# Tuning a nanobody against a CopG domain protein

The target was a CopG domain DNA-binding protein from the Asgard group.

Target sequence: MYTIEMKTVTARLSKDMIKKLELLAEEEHIDRSELIRRVLDIGIQQFLLERALKAYRERRVSLWRAASMAEVPLRVMMSAAAEASIPIYYDEEDLESDLAFVKGQSSQ

Starting nanobody, numbered sequentially along the chain: QLQLVESGGGLVQAGGSMRLSCAASGSIRYSMMGWHRQAPGKQRELVAAIFNGVTVYDDSVKGRFTISRDNTKNTVYLQMNSLKVEDTAVYYCARKSDSPYGKIYWGQGTQVTVSS

Co-folded model of the target and the binder:
């Protein structure tokens, strides 16, 4: 059972987008609000992944940190990097840095 | 709850060797794995860690200890050579899950006692 508190957010959407949302909601037999939540969840996930991939490609973060930024398991992040033709790079310095990061979270 | 079970500890003479094993109840393929130890009256400290084929070691054990893993058996090993009395401690296996929100999971520990 899903019992999270929800808040209302409003945005203006194009007429074409509203039509598509209404048509998809009808086809899936769900209300418009539920469809919007599903689409936003997919979009937010993709946005985070693209931002993490850019940071990883630019060597600003380790593979482990990129996965954290994207909010995905490491396996998913590795697959995404491979699909983006980004070589997997990980060395001792990365591991030492990631160990320090994990220690900080463990003490919270 | 992922479970980690250490084995292989015991009593050994200084200068001797010992191999510890840590069997996990699930896949460790994408996990950062490590060994920590806690001597009497001291804090638990990192001994060695391994991730993606890369290893790190505490300075006090470099050249003497080797961490390795077998992903098909979901097992992590610690080979300890040239053991010293100061290596006496409870050794704990640790796993950081590949989830961005995951915590560190600890085994029950295995006692290593090095006698002079």
């Amino acid at each position: 059972m899903y019992t999270i508190e929800m808040k209302t957010v409003t945005a203006r959407l194009s007429k074409d987008m509203i039509k598509k949302l209404e048509l998809l909601a009808e086809e899936e037999h769900i209300d418009r609000s539920e469809l919007i939540r599903r689409v936003l969840d997919i979009g937010i996930q993709q946005f985070l992944l693209e931002r993490a991939l850019k940071a990883y490609r630019e060597r600003r973060v380790s593979l482990w940190r990129a996965a954290s930024m994207a909010e995905v398991p490491l396996r998913v992040m590795m697959s995404a990097a491979a699909e983006a033709s980004i070589p997997i790079y990980y060395d001792e310095e990365d591991l030492e840095s990631d160990l320090a990061f994990v220690k900080g979270q463990s003490s919270q | 709850q992922l479970q980690l079970v250490e084995s292989g500890g015991g009593l050994v003479q200084a200068g001797g060797s010992m191999r510890l094993s840590c069997a996990a109840s699930g896949s460790i393929r994408y996990s950062m794995m490590g060994w920590h130890r806690q001597a009497p009256g001291k804090q638990r400290e990192l001994v060695a860690a391994i991730f993606n084929g890369v290893t790190v070691y505490d300075d006090s054990v470099k050249g003497r200890f080797t961490i390795s893993r077998d992903n098909t058996k979901n097992t992590v090993y610690l080979q300890m050579n040239s053991l010293k009395v100061e290596d006496t401690a409870v050794y704990y296996c640790a796993r950081k899950s590949d989830s961005p929100y995951g915590k560190i999971y600890w085994g029950q520990g295995t006692q290593v006692t090095v006698s002079s």

All structures and changes in binding described here were computed, and none was measured.

## The CDR2 and CDR3 loops

The first variant carried V54→G in the binder's CDR2, and its predicted affinity was lower than that of the starting design. Glycine removes valine's side chain and loosens the backbone. Neither design could be placed reliably on the target, however, so no contacts were available to explain the decline.

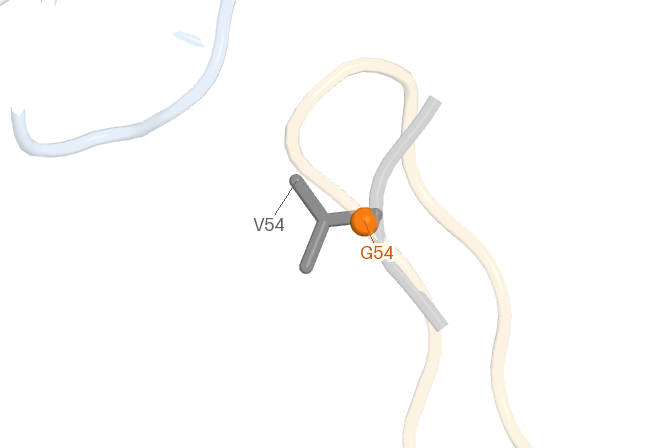
V54→G with the old binder laid onto the new pose, the old side chain gray and the new orange; target residues, blue in close-ups, are too distant to be drawn here. In every panel, a dashed line is a polar contact in that particular model; the text goes by what most predictions agree on, which may be fewer bonds.

Two CDR3 mutations, D98→W and I104→Y, together lowered predicted affinity relative to the start. Both added aromatic bulk to the binder, but its position on the target remained uncertain, and neither mutation could be blamed individually. The starting design was retained.

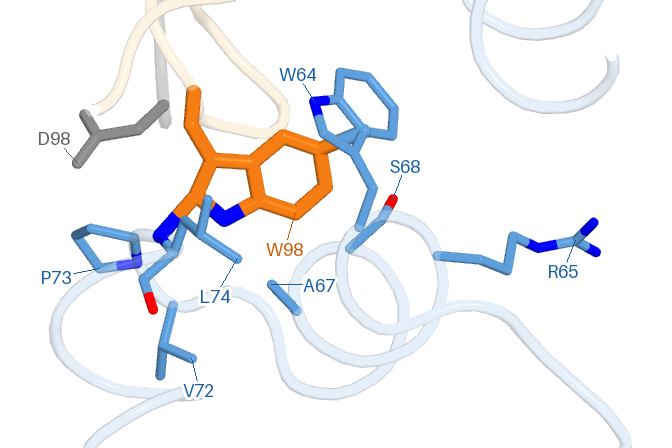
D98→W with target residues W64, R65, A67, S68, V72, P73 and L74.

Another CDR3 pair, K96→H and G102→Y, gave higher predicted affinity. The binder now had a credible modelled position. Its H96 rested against target L99 and V102, while its Y102 met target W64, F101 and Q105 and both touched and hydrogen-bonded to S68. Replacing a flexible lysine and a bare glycine with rings may have suited this largely hydrophobic helical surface, although their contributions could not be separated. With both mutations, this became the best design so far.

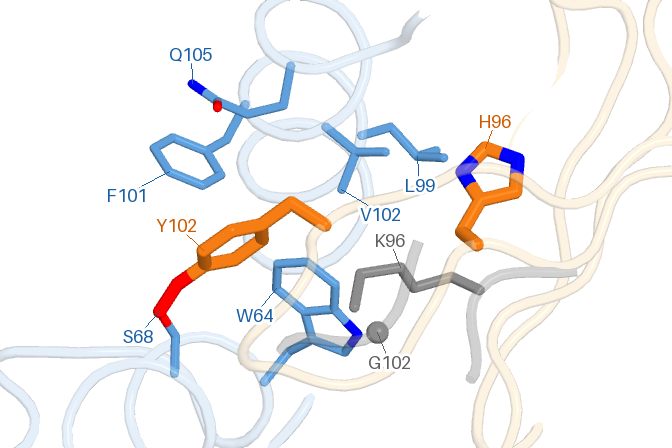
K96→H and G102→Y with target W64, S68, L99, F101, V102 and Q105, the old binder laid onto the new pose.

On this new background, V54→G made predicted affinity much lower. The binder's valine had been nestled against target Y90, D91, E92 and L95, where a loop runs into a helix. With glycine there, the complex no longer had a dependable arrangement. The valine probably helped anchor CDR2 through nonpolar contact, and it stayed.

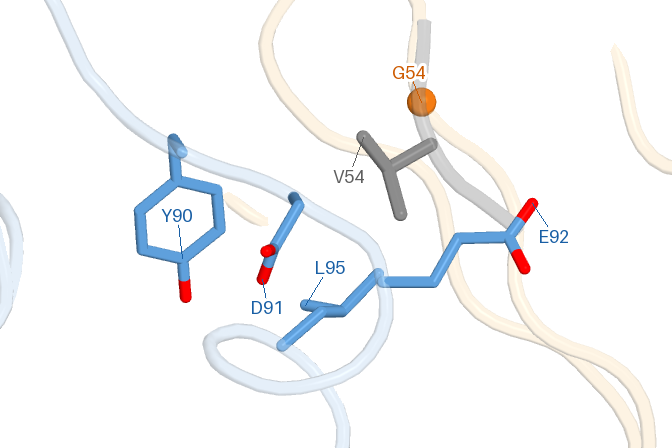
V54→G beside target Y90, D91, E92 and L95.

## CDR1 and the target helices

Predicted affinity fell below that of the best design so far with M32→Y. The binder's methionine had reached among target W64, L95, D98 and L99, whereas the tyrosine variant could not be positioned with confidence. A broad, rigid ring may have been too much for a space that accommodated a slimmer aliphatic chain. The mutation was dropped.

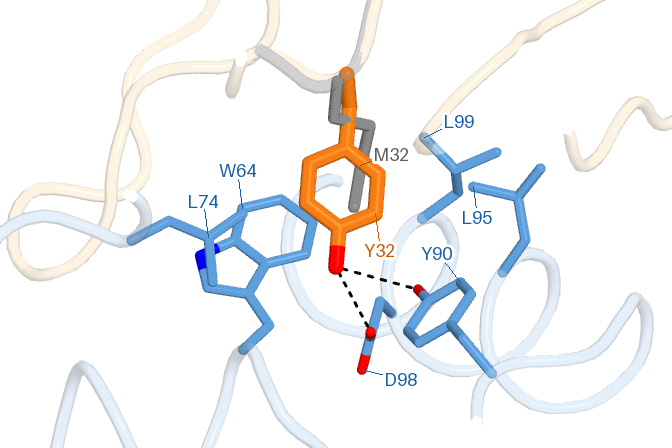
M32→Y among target W64, L74, Y90, L95, D98 and L99.

The nearby mutation Y30→R left predicted affinity about the same. The binder's tyrosine had leaned on target R75 and M78, while arginine only grazed those residues and L74. Binder H96 also lost touch with target L99. Looser packing and a positive charge near R75 might have been expected to hurt, so the contacts did not readily explain the tie. Tyrosine remained.

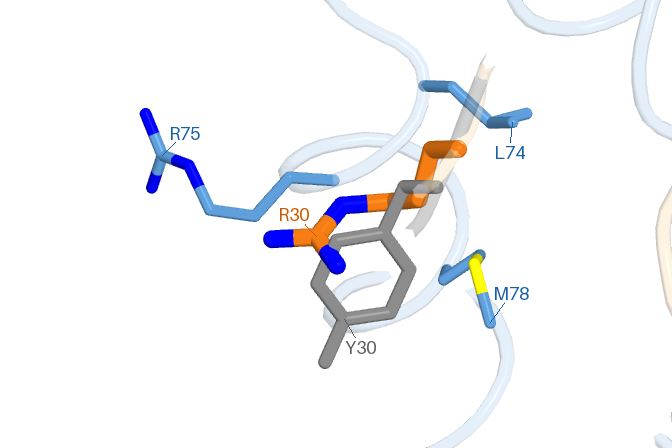
Y30→R near target L74, R75 and M78.

## Polar side chains in CDR3 and CDR2

With D98→I in the binder's CDR3, predicted affinity was essentially unchanged. Aspartate had only brushed target P73 and L74, whereas isoleucine settled against W64, A67, S68 and L74. The surrounding loop adjusted too: binder S99 reached target P73, binder Y102 traded its packing and hydrogen bond with target S68 for contact with V102, and binder H96 left target L99. The gains and losses may have cancelled, and isoleucine was not adopted.

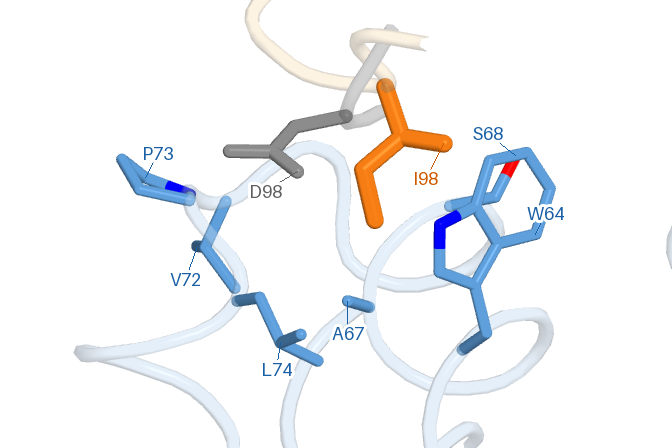
D98→I with target W64, A67, S68, V72, P73 and L74.

A smaller branched replacement, D98→V, produced no clear change in predicted affinity. Valine exchanged the aspartate's glancing contacts for packing against target W64, A67 and S68, while binder I104 came away from target S106. Added hydrophobic contact at this position seemed to offer no net benefit, so the best design so far kept its aspartate.

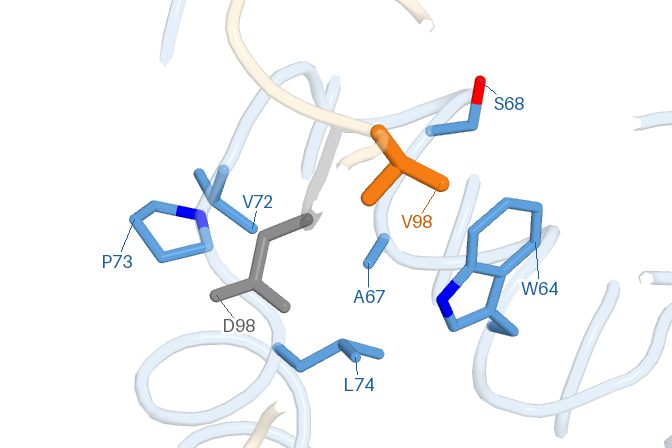
D98→V with target W64, A67, S68, V72, P73 and L74.

In CDR2, T55→D yielded about the same predicted affinity as the best design so far. The binder's threonine had skimmed target E92 and L95, and aspartate put a negative charge close to the similarly charged E92. Like charges repel, but water may have screened them at this lightly engaged position. The mutation was not carried forward.

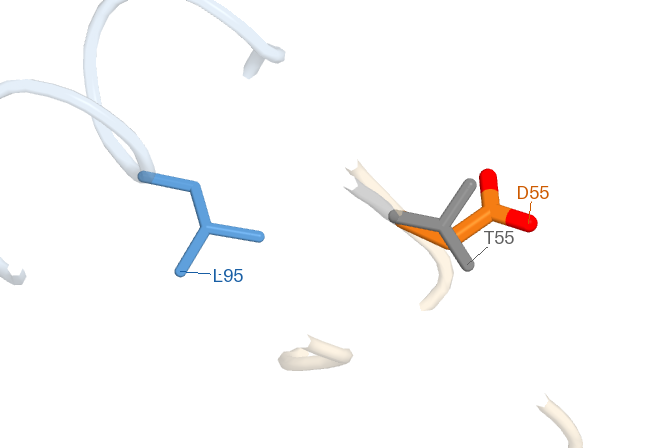
T55→D next to target L95.

## CDR3 along the target's loop and helices

The next variant, S99→Y, had much higher predicted affinity. The binder's serine had sat against target A67 and S68, with a hydrogen bond to the S68 backbone. Tyrosine instead lay along the target loop of E71, V72 and P73, where its ring could plausibly cover more nonpolar surface.

The effects extended to CDR2, where binder F51 gained contact with target L63 and binder N52 with target Y90. Meanwhile, binder H96 lost target L99, and binder Y102 gave up its hydrogen bond to target S68. The new packing apparently outweighed these losses, and this variant became the best design so far.

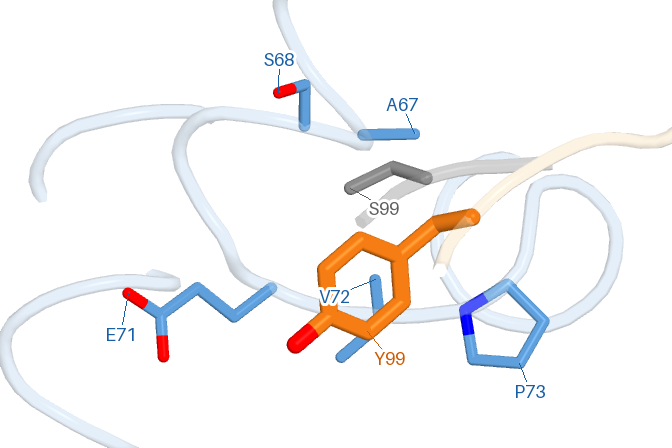
S99→Y alongside target A67, S68, E71, V72 and P73.

Adding I104→H to that design lowered predicted affinity sharply. The binder's isoleucine had touched target S106, and histidine reached both S106 and V102. Elsewhere, though, binder N52, Y99 and Y102 parted from target Y90, P73 and F101, respectively. The more polar ring may have shifted CDR3, gaining a local contact at the expense of the wider fit. Isoleucine was kept.

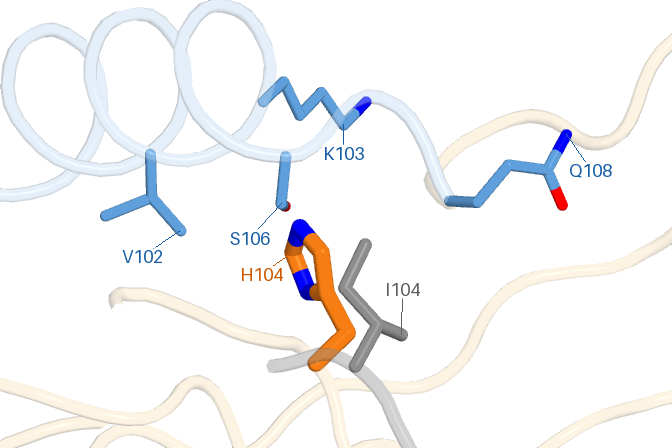
I104→H with target V102, K103, S106 and Q108.

For Y102→D, predicted affinity was far lower than for the best design so far. The binder's tyrosine had spread across target W64, F101, V102 and Q105, but aspartate found no lasting partner. A short, charged side chain was probably a poor substitute on this aromatic and aliphatic patch. Renewed contact between binder H96 and target L99 did not compensate, and the variant was set aside.

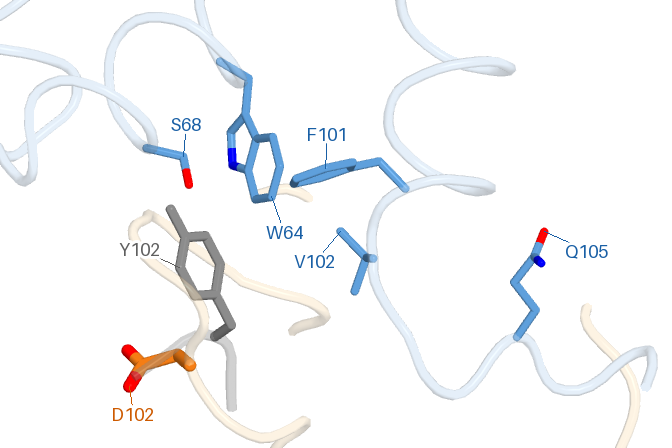
Y102→D with target W64, S68, F101, V102 and Q105.

Lengthening the binder's acidic side chain with D98→E resulted in lower predicted affinity. In the best design so far, the aspartate now pressed against target W64 and L74 and hydrogen-bonded to the L74 backbone. Glutamate retained only W64, and binder F51 and N52 separated from target L63 and Y90. Binder H96 did regain target L99, and binder Y102 its hydrogen bond to target S68. Since the charge was unchanged, side-chain reach was the likelier problem. Aspartate stayed.

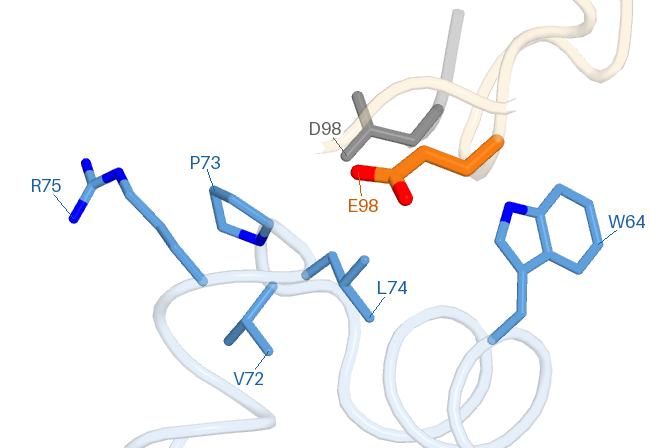
D98→E near target W64, V72, P73, L74 and R75.

The double mutation D98→M and Y99→K brought a large drop in predicted affinity and was discarded. Methionine touched target W64, S68 and F101 but lacked the aspartate's packing and hydrogen bond at L74. Lysine stayed beside target E71 and V72 and bonded to the E71 backbone, yet missed P73.

Although binder Y30 gained target L74, binder M32, F51 and H96 lost target D98, L63 and V102, respectively. Either mutation, or the two in combination, could have caused this broad rearrangement.

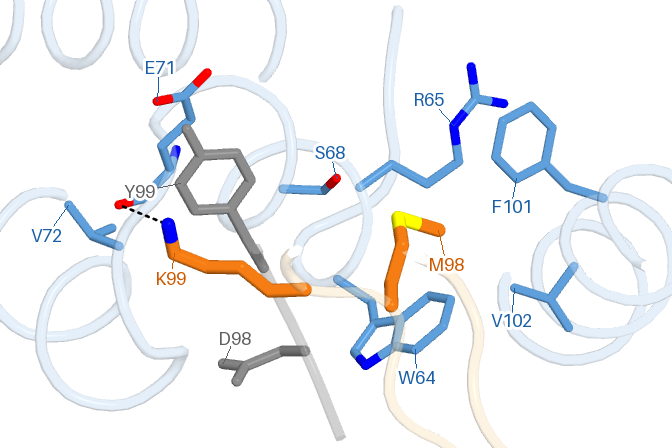
D98→M and Y99→K with target W64, R65, S68, E71, V72, F101 and V102, the old binder laid onto the new pose.

Made alone, Y99→V gave much lower predicted affinity. Valine still met target V72 and P73 but no longer reached E71. Binder D98 picked up target P73, while binder N52 lost target Y90. Taken with the serine and lysine results, this suggested that the target loop favored the reach and flat face of a ring, and that hydrophobic character alone was insufficient. Tyrosine was retained.

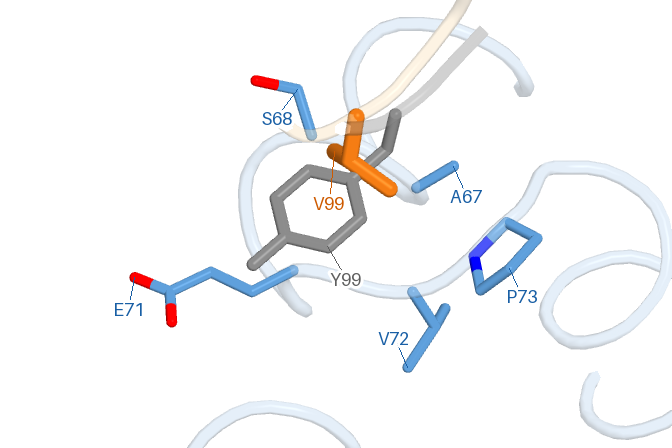
Y99→V alongside target A67, S68, E71, V72 and P73.

## Side-chain shape in CDR1

Back in CDR1, M32→I raised predicted affinity. Isoleucine preserved the methionine's contacts with target W64, L95, D98 and L99, though not V102. Binder Y30 gained target L74 and binder H96 recovered target L99, while binder A49 and N52 drew away from target L99 and Y90. This mixed exchange did not settle the reason, but a branched, less flexible chain of similar size may have filled the site with less freedom to lose on binding. The variant became the best design so far.

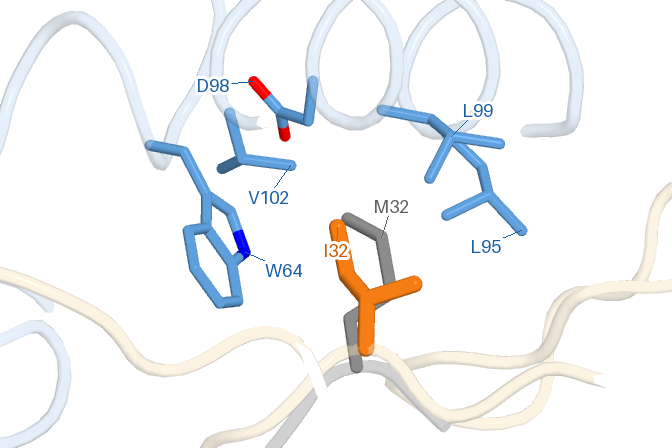
M32→I among target W64, L95, D98, L99 and V102.

Trimming that residue with I32→V lowered predicted affinity. Valine remained against target W64, L95 and L99 but fell short of target D98. Being one carbon smaller, it probably underfilled the space that tyrosine had seemed to crowd. Isoleucine was carried forward.

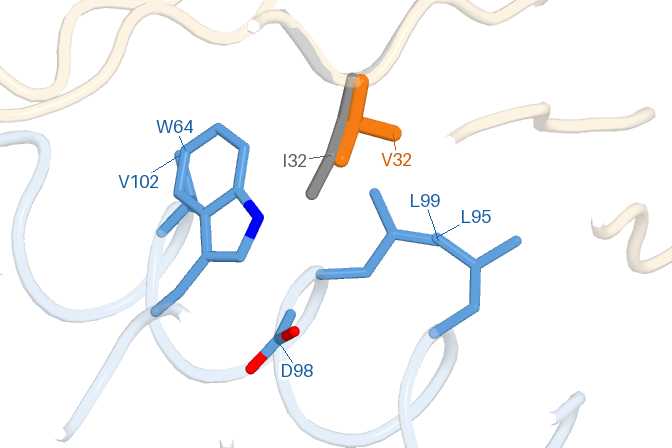
I32→V among target W64, L95, D98, L99 and V102.

Predicted affinity held roughly steady with Y30→F. Phenylalanine lay against target L74, R75 and M78 just as the binder's tyrosine had, suggesting that the hydroxyl contributed little. The best design so far kept Y30.

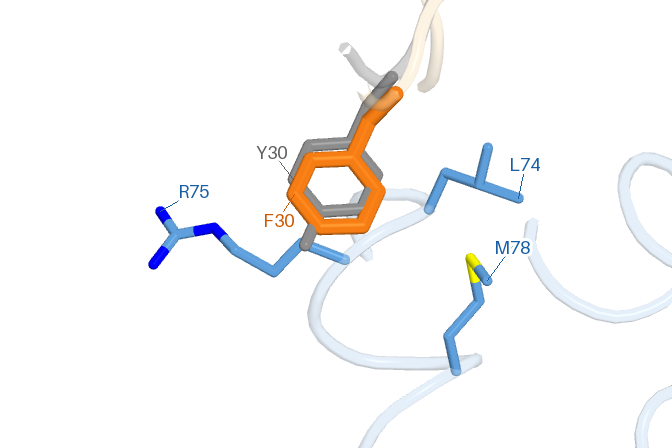
Y30→F beside target L74, R75 and M78.

## The whole interface

The best design overall combined M32→I, K96→H, S99→Y and G102→Y. Its predicted affinity was much higher than that of the starting nanobody, and its interface was modelled with confidence.

Final sequence: QLQLVESGGGLVQAGGSMRLSCAASGSIRYSIMGWHRQAPGKQRELVAAIFNGVTVYDDSVKGRFTISRDNTKNTVYLQMNSLKVEDTAVYYCARHSDYPYYKIYWGQGTQVTVSS

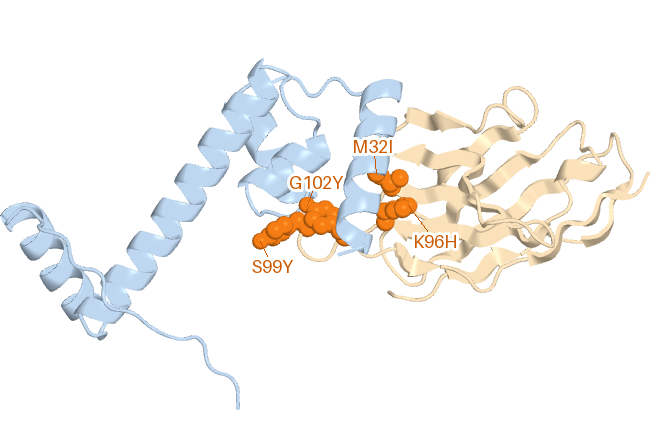
The whole final complex, with the target pale blue, the binder pale orange and side chains that differ from the start shown as orange spheres.

Against this target, the predictions favored aromatic side chains at binder positions 99 and 102. Y99 covered the target loop from E71 to P73, and Y102 met target F101, V102 and Q105. Binder H96 lay against target L99, V102 and K103, although its contribution was never isolated. At binder position 98, a short aspartate reached the backbone of target L74. Isoleucine and valine were tolerated there, but were tried only before Y99 arrived.

The predictions also favored branched aliphatic residues: binder I32 against target W64, L95, D98 and L99, binder V54 against target Y90 to E92 and L95, and binder I104 beside target S106. The binder's L46, F51 and V56 completed the hydrophobic surface but were never varied. Its positions 30 and 55 accepted the substitutions tried with little predicted effect.

The binder changes to avoid, by these predictions, were glycine at 54, tyrosine or valine at 32, glutamate at 98, histidine at 104, and replacement of the rings at 99 and 102 by small or charged side chains. The favored binder covered the target's nonpolar patches with side chains of well-matched size and shape while preserving the fit of the neighboring loops.